Scientist: The surface this nanobody covers is a patch of helix and neighboring loops on a bacterial protein, "Transposase and inactivated derivative", possibly a single domain of it.

The target sequence is: MIKYHKHIGIDIGKYNFVVGIEGIKDTKEYENTSSGIFEFINDNKDILANSLTVVETTGGYELELLYSLCERGYVVHRADARKVKNFIRSYGNSAKTDKLDAKALGLYGKERADKLEVFKPESKQNIQLFSVSTKTE

The starting nanobody is: DVQLVESGGGVVQPGGSLRLSCVASGYISGIISVGWYRQAPGKEREKVAHIFGNGFLNYADSAKGRFTISRDESKNTVYLQMNSLRPEDTAAYYCRAFNMNRRASYWGQGTLVTVSS

Co-folded model of the target and the binder:
């Protein structure tokens, strides 16, 4: 049985991402750049090591962050925004029924932890940029 | 192990165009993204454009509508087509590749772009 100490949600955007950490009232915002990602990781490395981090799928803006977390061995789930929204609607009676934010992503991770697929660098979902000499195999 | 070589820089008048090339060699299996960055004299290096293996493209606002990032998979090359160039585009341009199999990024040595009247 997989158990995480904390659950982290990340609301990813083109320029910035917002981090919600279980048990911490306020969210934090970081730039969606190499330096902003480094700052986030450096601020939170101990909690990241023992947590499930949930990042929403945007089709691409999440990729640099996902790859950076995965490179360092942190446990990440790449969430489908529609599944998270449906979960929040069915789970809670909170005021944030249609709003997908960092706290909602963290809650999704907490309540679904045993069912969520961990993002892995060896996954066939990692599409190579170039064709290599084995193209004709 | 991964080598990146940029080319295509030069001197051009405002409104002109240049196409930069970034040719990857060595251990290129596992490269899943390439980005173009630039650094003007006295300024921090900044992202210009990124291309990912799934085809996703990301542009800095300063580049959107004027620059186009693309790839030729068979030539292990990523291009940056720069149109409507302005003096503020003057910088050294670098490509960066992330190789997931190596868990590392690699940089080229850069190519200089000068836009002056």
């Amino acid at each position: 049985m997989i158990k995480y100490h904390k659950h982290i949600g990340i609301d990813i955007g083109k320029y910035n991402f917002v981090v919600g950490i279980e048990g911490i009232k306020d969210t934090k915002e970081y730039e969606n750049t190499s330096s902003g990602i480094f700052e986030f990781i450096n601020d939170n490395k101990d909690i990241l090591a023992n947590s499930l981090t949930v990042v929403e799928t945007t089709g691409g803006y999440e990729l640099e962050l996902l790859y950076s977390l995965c490179e360092r061995g942190y446990v990440v789930h790449r969430a489908d925004a529609r599944k998270v929204k449906n979960f929040i609607r069915s789970y809670g009676n909170s005021a944030k029924t249609d709003k997908l934010d960092a706290k909602a992503l963290g809650l999704y991770g907490k309540e679904r932890a045993d069912k969520l697929e961990v993002f892995k660098p060896e996954s066939k979902q990692n599409i190579q940029l170039f064709s290599v000499s084995t193209k004709t195999e | 192990d991964v080598q990146l070589v940029e080319s295509g820089g030069g001197v051009v008048q405002p409104g002109g165009s240049l196409r930069l090339s970034c040719v990857a060699s060595g251990y290129i299996s596992g490269i899943i993204s390439v980005g173009w960055y630039r650094q003007a004299p006295g300024k921090e290096r900044e992202k210009v454009a990124h291309i990912f293996g799934n085809g996703f493209l990301n542009y800095a606002d300063s580049a959107k509508g004027r620059f186009t990032i693309s790839r030729d998979e068979s030539k292990n090359t990523v291009y940056l087509q720069m149109n409507s160039l302005r003096p503020e585009d003057t910088a050294a341009y670098y490509c960066r590749a992330f190789n997931m199999n190596r868990r590392a990024s690699y940089w080229g040595q850069g190519t200089l772009v000068t836009v002056s009247s």

Colleague: All structures and outcomes here are computed, with no measurement to confirm them. Numbering runs sequentially along each chain, not by an antibody scheme.

Scientist: The first round changes the binder with I32L, V34M, N58I and F98Y. What happens?

Colleague: The original residues touch the target's Tyr67, Leu129, Tyr61, and Tyr67 plus Glu71, respectively. The variant scores below the start, which remains the incumbent, our best design so far. No reliable pose emerges to show which change is responsible.

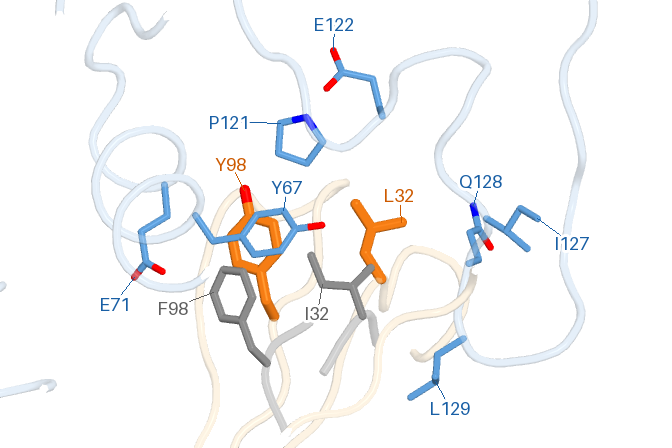
I32L and F98Y near target Tyr67 and Glu71, with old side chains gray, new ones orange and target residues blue. The close-ups each come from a single predicted structure, whose polar contacts are dashed; the text goes by what most predictions agree on, which may be fewer bonds.

Scientist: What about I28R alone?

Colleague: Ile28 in CDR1 rests against target Val132. Predicted binding is reduced, and the placement becomes uncertain. Losing a hydrophobic contact may be costly in this pose.

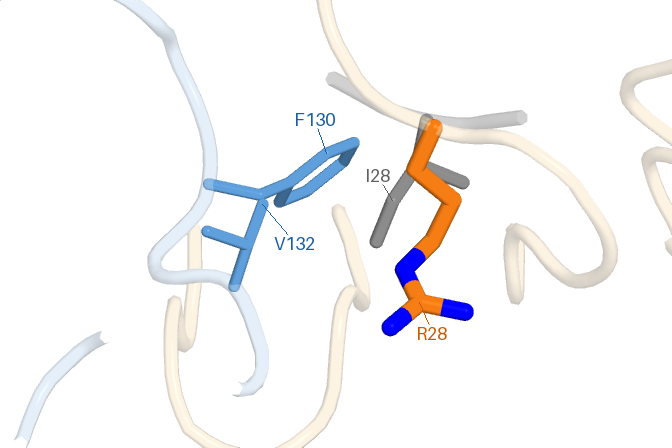
I28R laid onto the earlier pose, near target Phe130 and Val132.

Scientist: And G53Y?

Colleague: Gly53 in CDR2 grazes target Ile127, Gln128 and Leu129. Tyrosine is expected to hurt. There is no dependable pose, but a ring may not fit so near that loop.

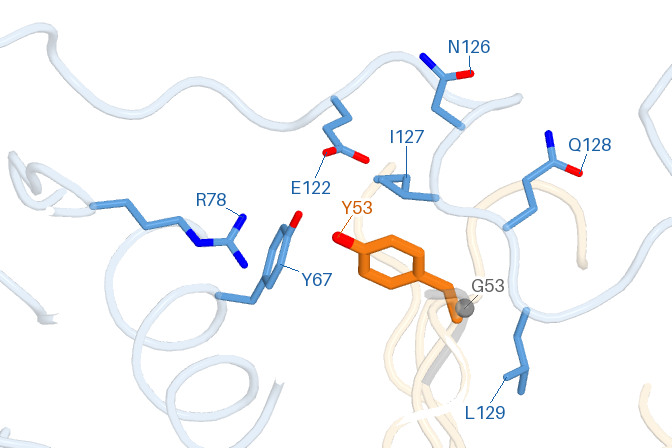
G53Y beside target Ile127, Gln128 and Leu129.

Scientist: How do I32V and N101S fare?

Colleague: Binder Ile32 meets target Tyr67, while Asn101 in CDR3 has no steady partner. The pair is predicted to bind far better and becomes the incumbent. The valine keeps that contact, and the serine brushes target Pro121. These contacts don't explain so large a gain, and neither change is isolated.

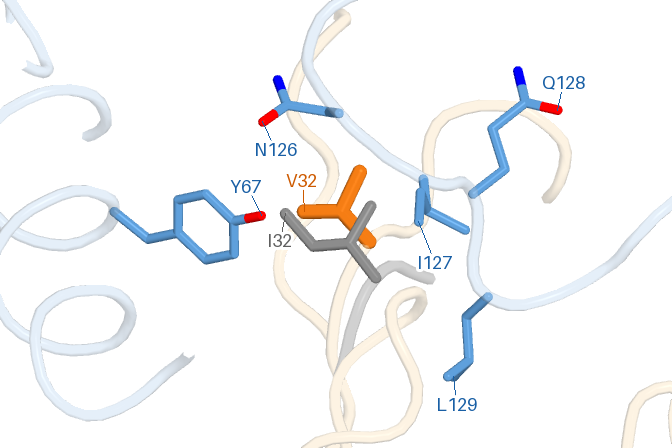
I32V near target Tyr67 and Ile127.

Scientist: From there, what do V32L and R96M do?

Colleague: Binder Val32 touches target Tyr67, and Arg96 in CDR3 forms a salt bridge with target Glu71. Together the changes are predicted to be severely damaging, leaving no trustworthy pose. The lost charge, leucine's different shape, or both could be responsible.

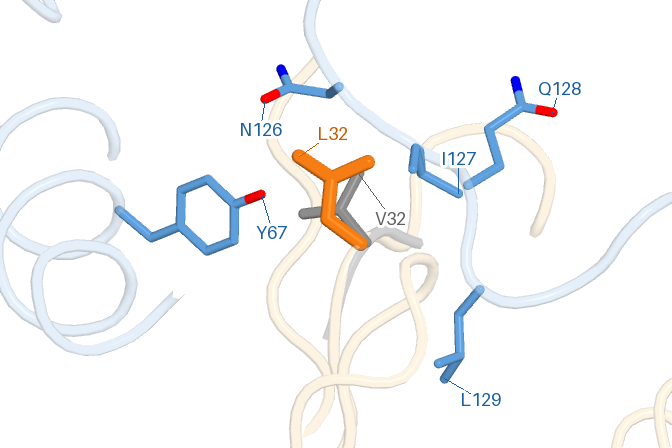
V32L laid onto the earlier pose, near target Tyr67 and Ile127.

Scientist: What about R103L?

Colleague: Arg103 in CDR3 lies against target Pro121. Leucine is predicted to be advantageous and is kept. It contacts target Cys70 instead, while binder Ser33 loses touch with target Tyr67. A nonpolar side chain plausibly suits this spot better than a charged one.

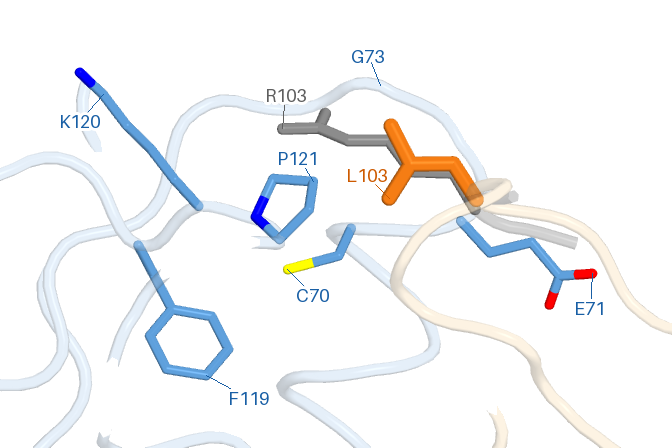
R103L among target Cys70, Glu71 and Pro121.

Scientist: And F56H with S105D?

Colleague: Phe56 in CDR2 covers target Gly60 and Tyr61, and Ser105 in CDR3 hydrogen-bonds to target Glu71. Predicted binding is improved, so both carry forward.

The pose shifts. The histidine hydrogen-bonds to the backbone of target Gly59 and touches target Leu63, while the aspartate hydrogen-bonds with target Ser34. Binder Val32 reaches target Ile127, and binder Ser33 bonds to target Glu64, which loses its salt bridge to binder Lys47. Some CDR1 contacts with target Gln128 and Leu129 also go. The new polar pairings may outweigh these losses, though neither change earns the credit alone.

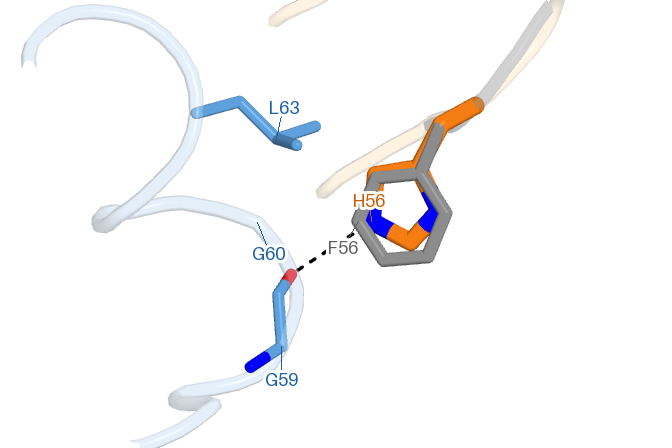
F56H near target Gly59, Gly60 and Leu63, with the old binder laid onto the new pose.

Scientist: What follows from G53I and D105T?

Colleague: Binder Gly53 skims the target from Asn126 to Leu129, and binder Asp105 holds target Ser34. This round scores far below the incumbent and cannot be placed reliably. Crowding at 53 would fit the earlier tyrosine result, but removing the aspartate may also matter.

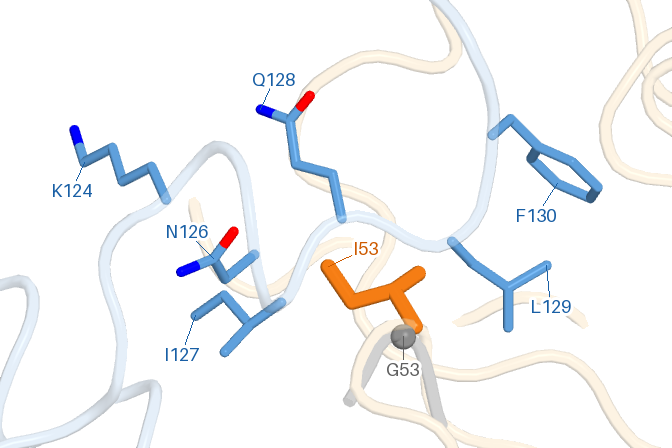
G53I laid onto the earlier pose, beside target Asn126 through Phe130.

Scientist: How about I28R, V32I, N58T and M100I together?

Colleague: Binder Ile28 now touches target Phe130, and binder Val32 meets target Tyr67 and Ile127. In CDR2, Asn58 hydrogen-bonds to target Gly59 and Tyr61. In CDR3, Met100 spans target Tyr67, Glu71, Lys124 and Ile127, its backbone bonding to target Arg72. The combination scores above the incumbent and replaces it.

Binder Arg28 and Ile32 keep the same partners, and Thr58 sits on target Gly60. Binder Ile100 keeps the backbone bond and lies along target Tyr67, Ser68 and Glu71. Binder Gly30 gains a backbone bond to target Gln128, while binder Ser101 loses its bond to target Glu71. A closer fit to the helix is one possible reason. I28R was unfavorable alone, so either its setting matters or its companions compensate.

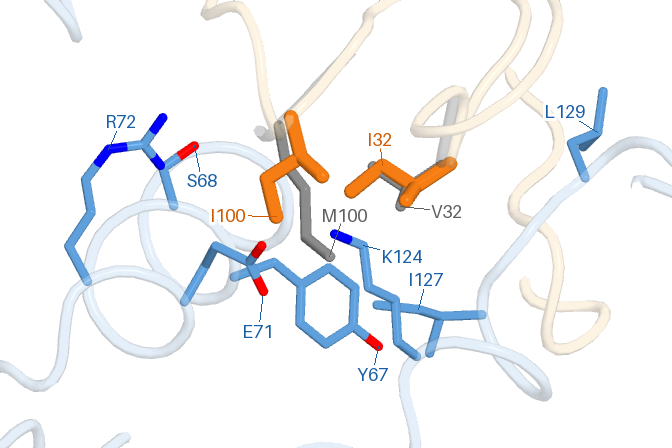
M100I and V32I near target Tyr67, Ser68, Glu71 and Ile127.

Scientist: What do H56Y and A104T do?

Colleague: Binder His56 bonds to the backbone of target Gly59 and touches target Leu63, while Ala104 in CDR3 just reaches target Ser34. The pair is predicted to be tolerated, with binding about unchanged, so the incumbent stays. Tyrosine keeps histidine's contacts and adds packing against target Gly59 and Gly60, while threonine remains marginal. Either polar ring seems able to serve here.

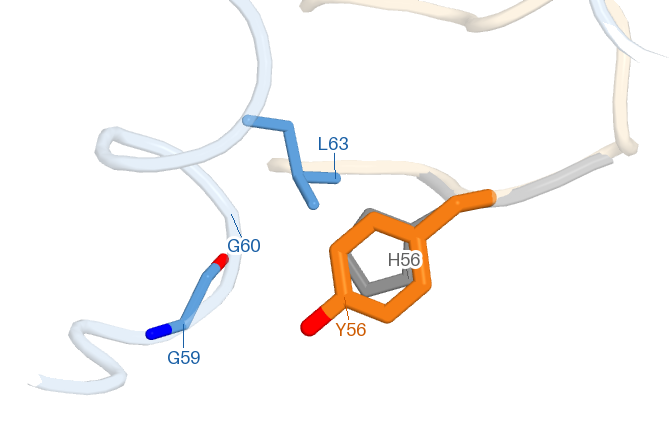
H56Y beside target Gly59, Gly60 and Leu63.

Scientist: And G26L with R28K?

Colleague: In CDR1, Gly26 lightly contacts target Glu137, and Arg28 leans on target Phe130. The variant is predicted to bind far worse. Neither new residue finds a steady partner. Binder Gly30 loses its bond to target Gln128, and binder Lys47 loses contacts with target Lys14 and Tyr15. Glycine's flexibility may shape the loop, or arginine's flat end may pack better than lysine.

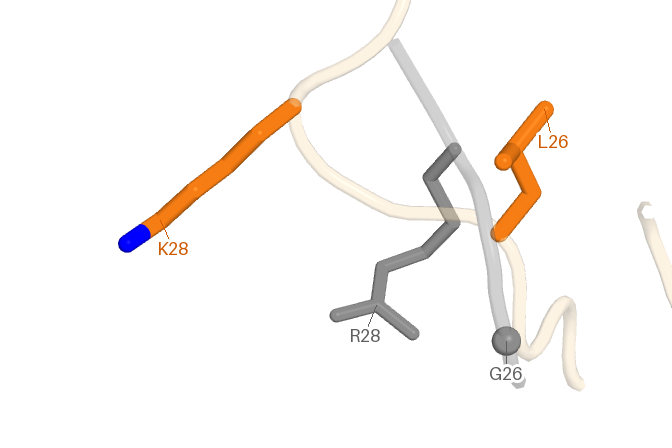
R28K and G26L, with the old binder laid onto the new pose and no target residue near enough to draw.

Scientist: What about I32M?

Colleague: Binder Ile32 sits against target Tyr67 and Ile127. Predicted binding is sharply reduced, with no convincing pose. Since this change stands alone, it suggests that the site prefers a compact, branched side chain to a long, flexible one.

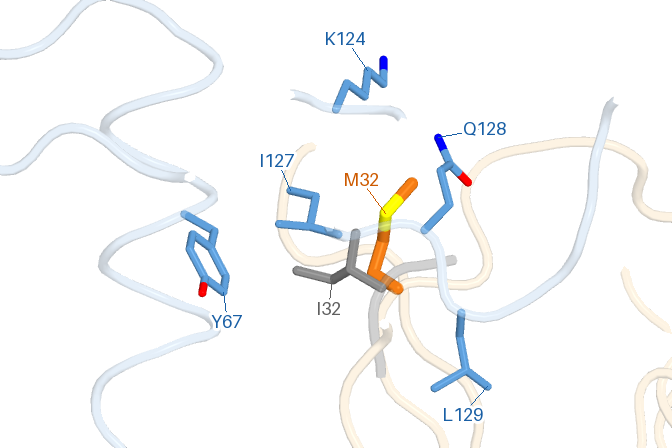
I32M laid onto the earlier pose, near target Tyr67 and Ile127.

Scientist: And I32T with S33T?

Colleague: Binder Ile32 has those same partners, and its neighbor Ser33 hydrogen-bonds to target Glu64. These changes are expected to hurt badly. Binder Thr32 keeps target Ile127 but loses Tyr67, while binder Thr33 drops the hydrogen bond. Other contacts rearrange, with binder Phe98 leaving target Ile37. Added polarity at 32 or added bulk at 33 could each contribute.

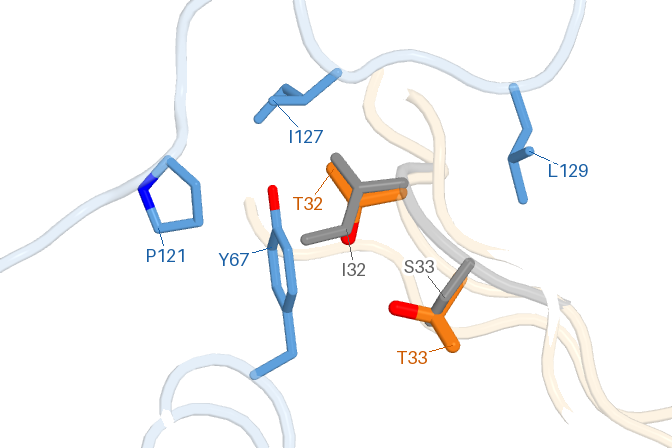
I32T and S33T near target Tyr67, Ile127 and Leu129, with the old binder laid onto the new pose.

Scientist: How does S33R fare?

Colleague: It replaces the binder serine bonded to target Glu64, and it scores far below the incumbent. The model settles on no clear pose. Arginine could in principle pair with glutamate, but it is probably too long for this space.

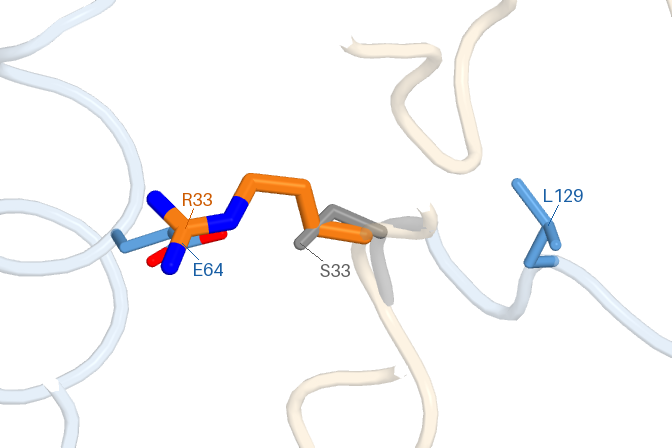
S33R laid onto the earlier pose, near target Glu64 and Leu129.

Scientist: What about I100R and L103R?

Colleague: Binder Ile100 lies on target Tyr67, Ser68 and Glu71, and binder Leu103 now meets target Ile37, Phe38 and Arg72. The pair is predicted to be highly damaging, and its geometry is unresolved. The arginines may disrupt nonpolar packing and repel target Arg72.

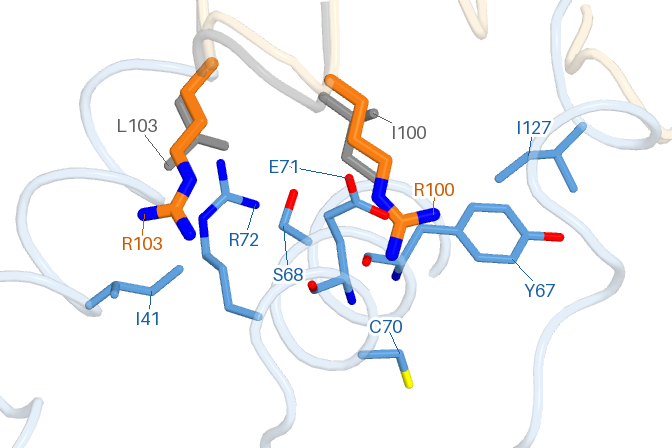
I100R and L103R laid onto the earlier pose, near target Tyr67, Glu71 and Arg72.

Scientist: And I31Y?

Colleague: Ile31 in CDR1 bonds backbone to backbone with target Leu129 and presses against target Phe130. Tyrosine is predicted to bind much worse. No firm pose results, but the larger ring might pry those backbones apart.

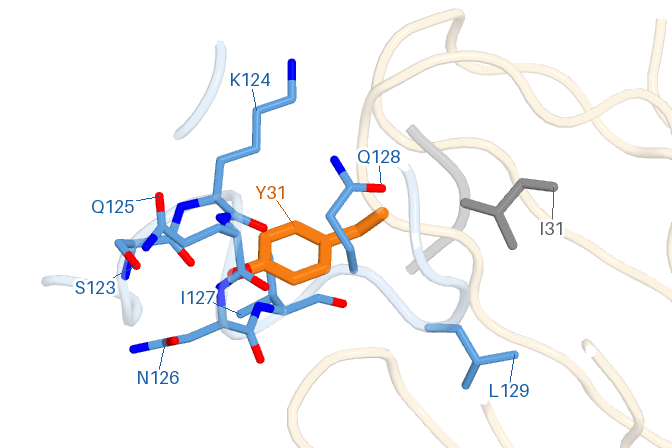
I31Y laid onto the earlier pose, near target Ile127, Gln128 and Leu129.

Scientist: Which design comes out best overall?

Colleague: The one from the ninth round, predicted to bind far better than the start. It carries I28R, F56H, N58T, M100I, N101S, R103L and S105D, with position 32 back at isoleucine.

Its sequence is: DVQLVESGGGVVQPGGSLRLSCVASGYRSGIISVGWYRQAPGKEREKVAHIFGNGHLTYADSAKGRFTISRDESKNTVYLQMNSLRPEDTAAYYCRAFNISRLADYWGQGTLVTVSS

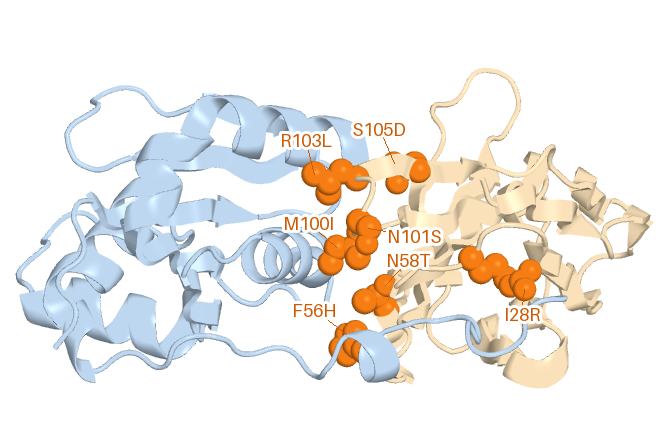
The final complex, with the target pale blue, the binder pale orange and side chains that differ from the start as orange spheres.

Scientist: So what does this target want from a binder?

Colleague: The predictions favor nonpolar cover for target Leu129 and Phe130, supplied by binder Ala24, Ile31, Val34, Ile51 and Val78, along with CDR1 backbone bonds. Against the target's helices, they favor isoleucine or valine at binder position 32, a hydrophobic residue at 100 and leucine at 103.

The preferred design also pairs binder Ser33 and Arg96 with target Glu64, a hydrogen-bonding ring at 56 with target Gly59, and binder Asp105 with target Ser34, though several of these preferences rest on combined changes. In the binder, the predictions argue against bulk at 33 or 53, tyrosine at 31, methionine at 32 and arginine at 103, and less certainly against leucine or threonine at 32.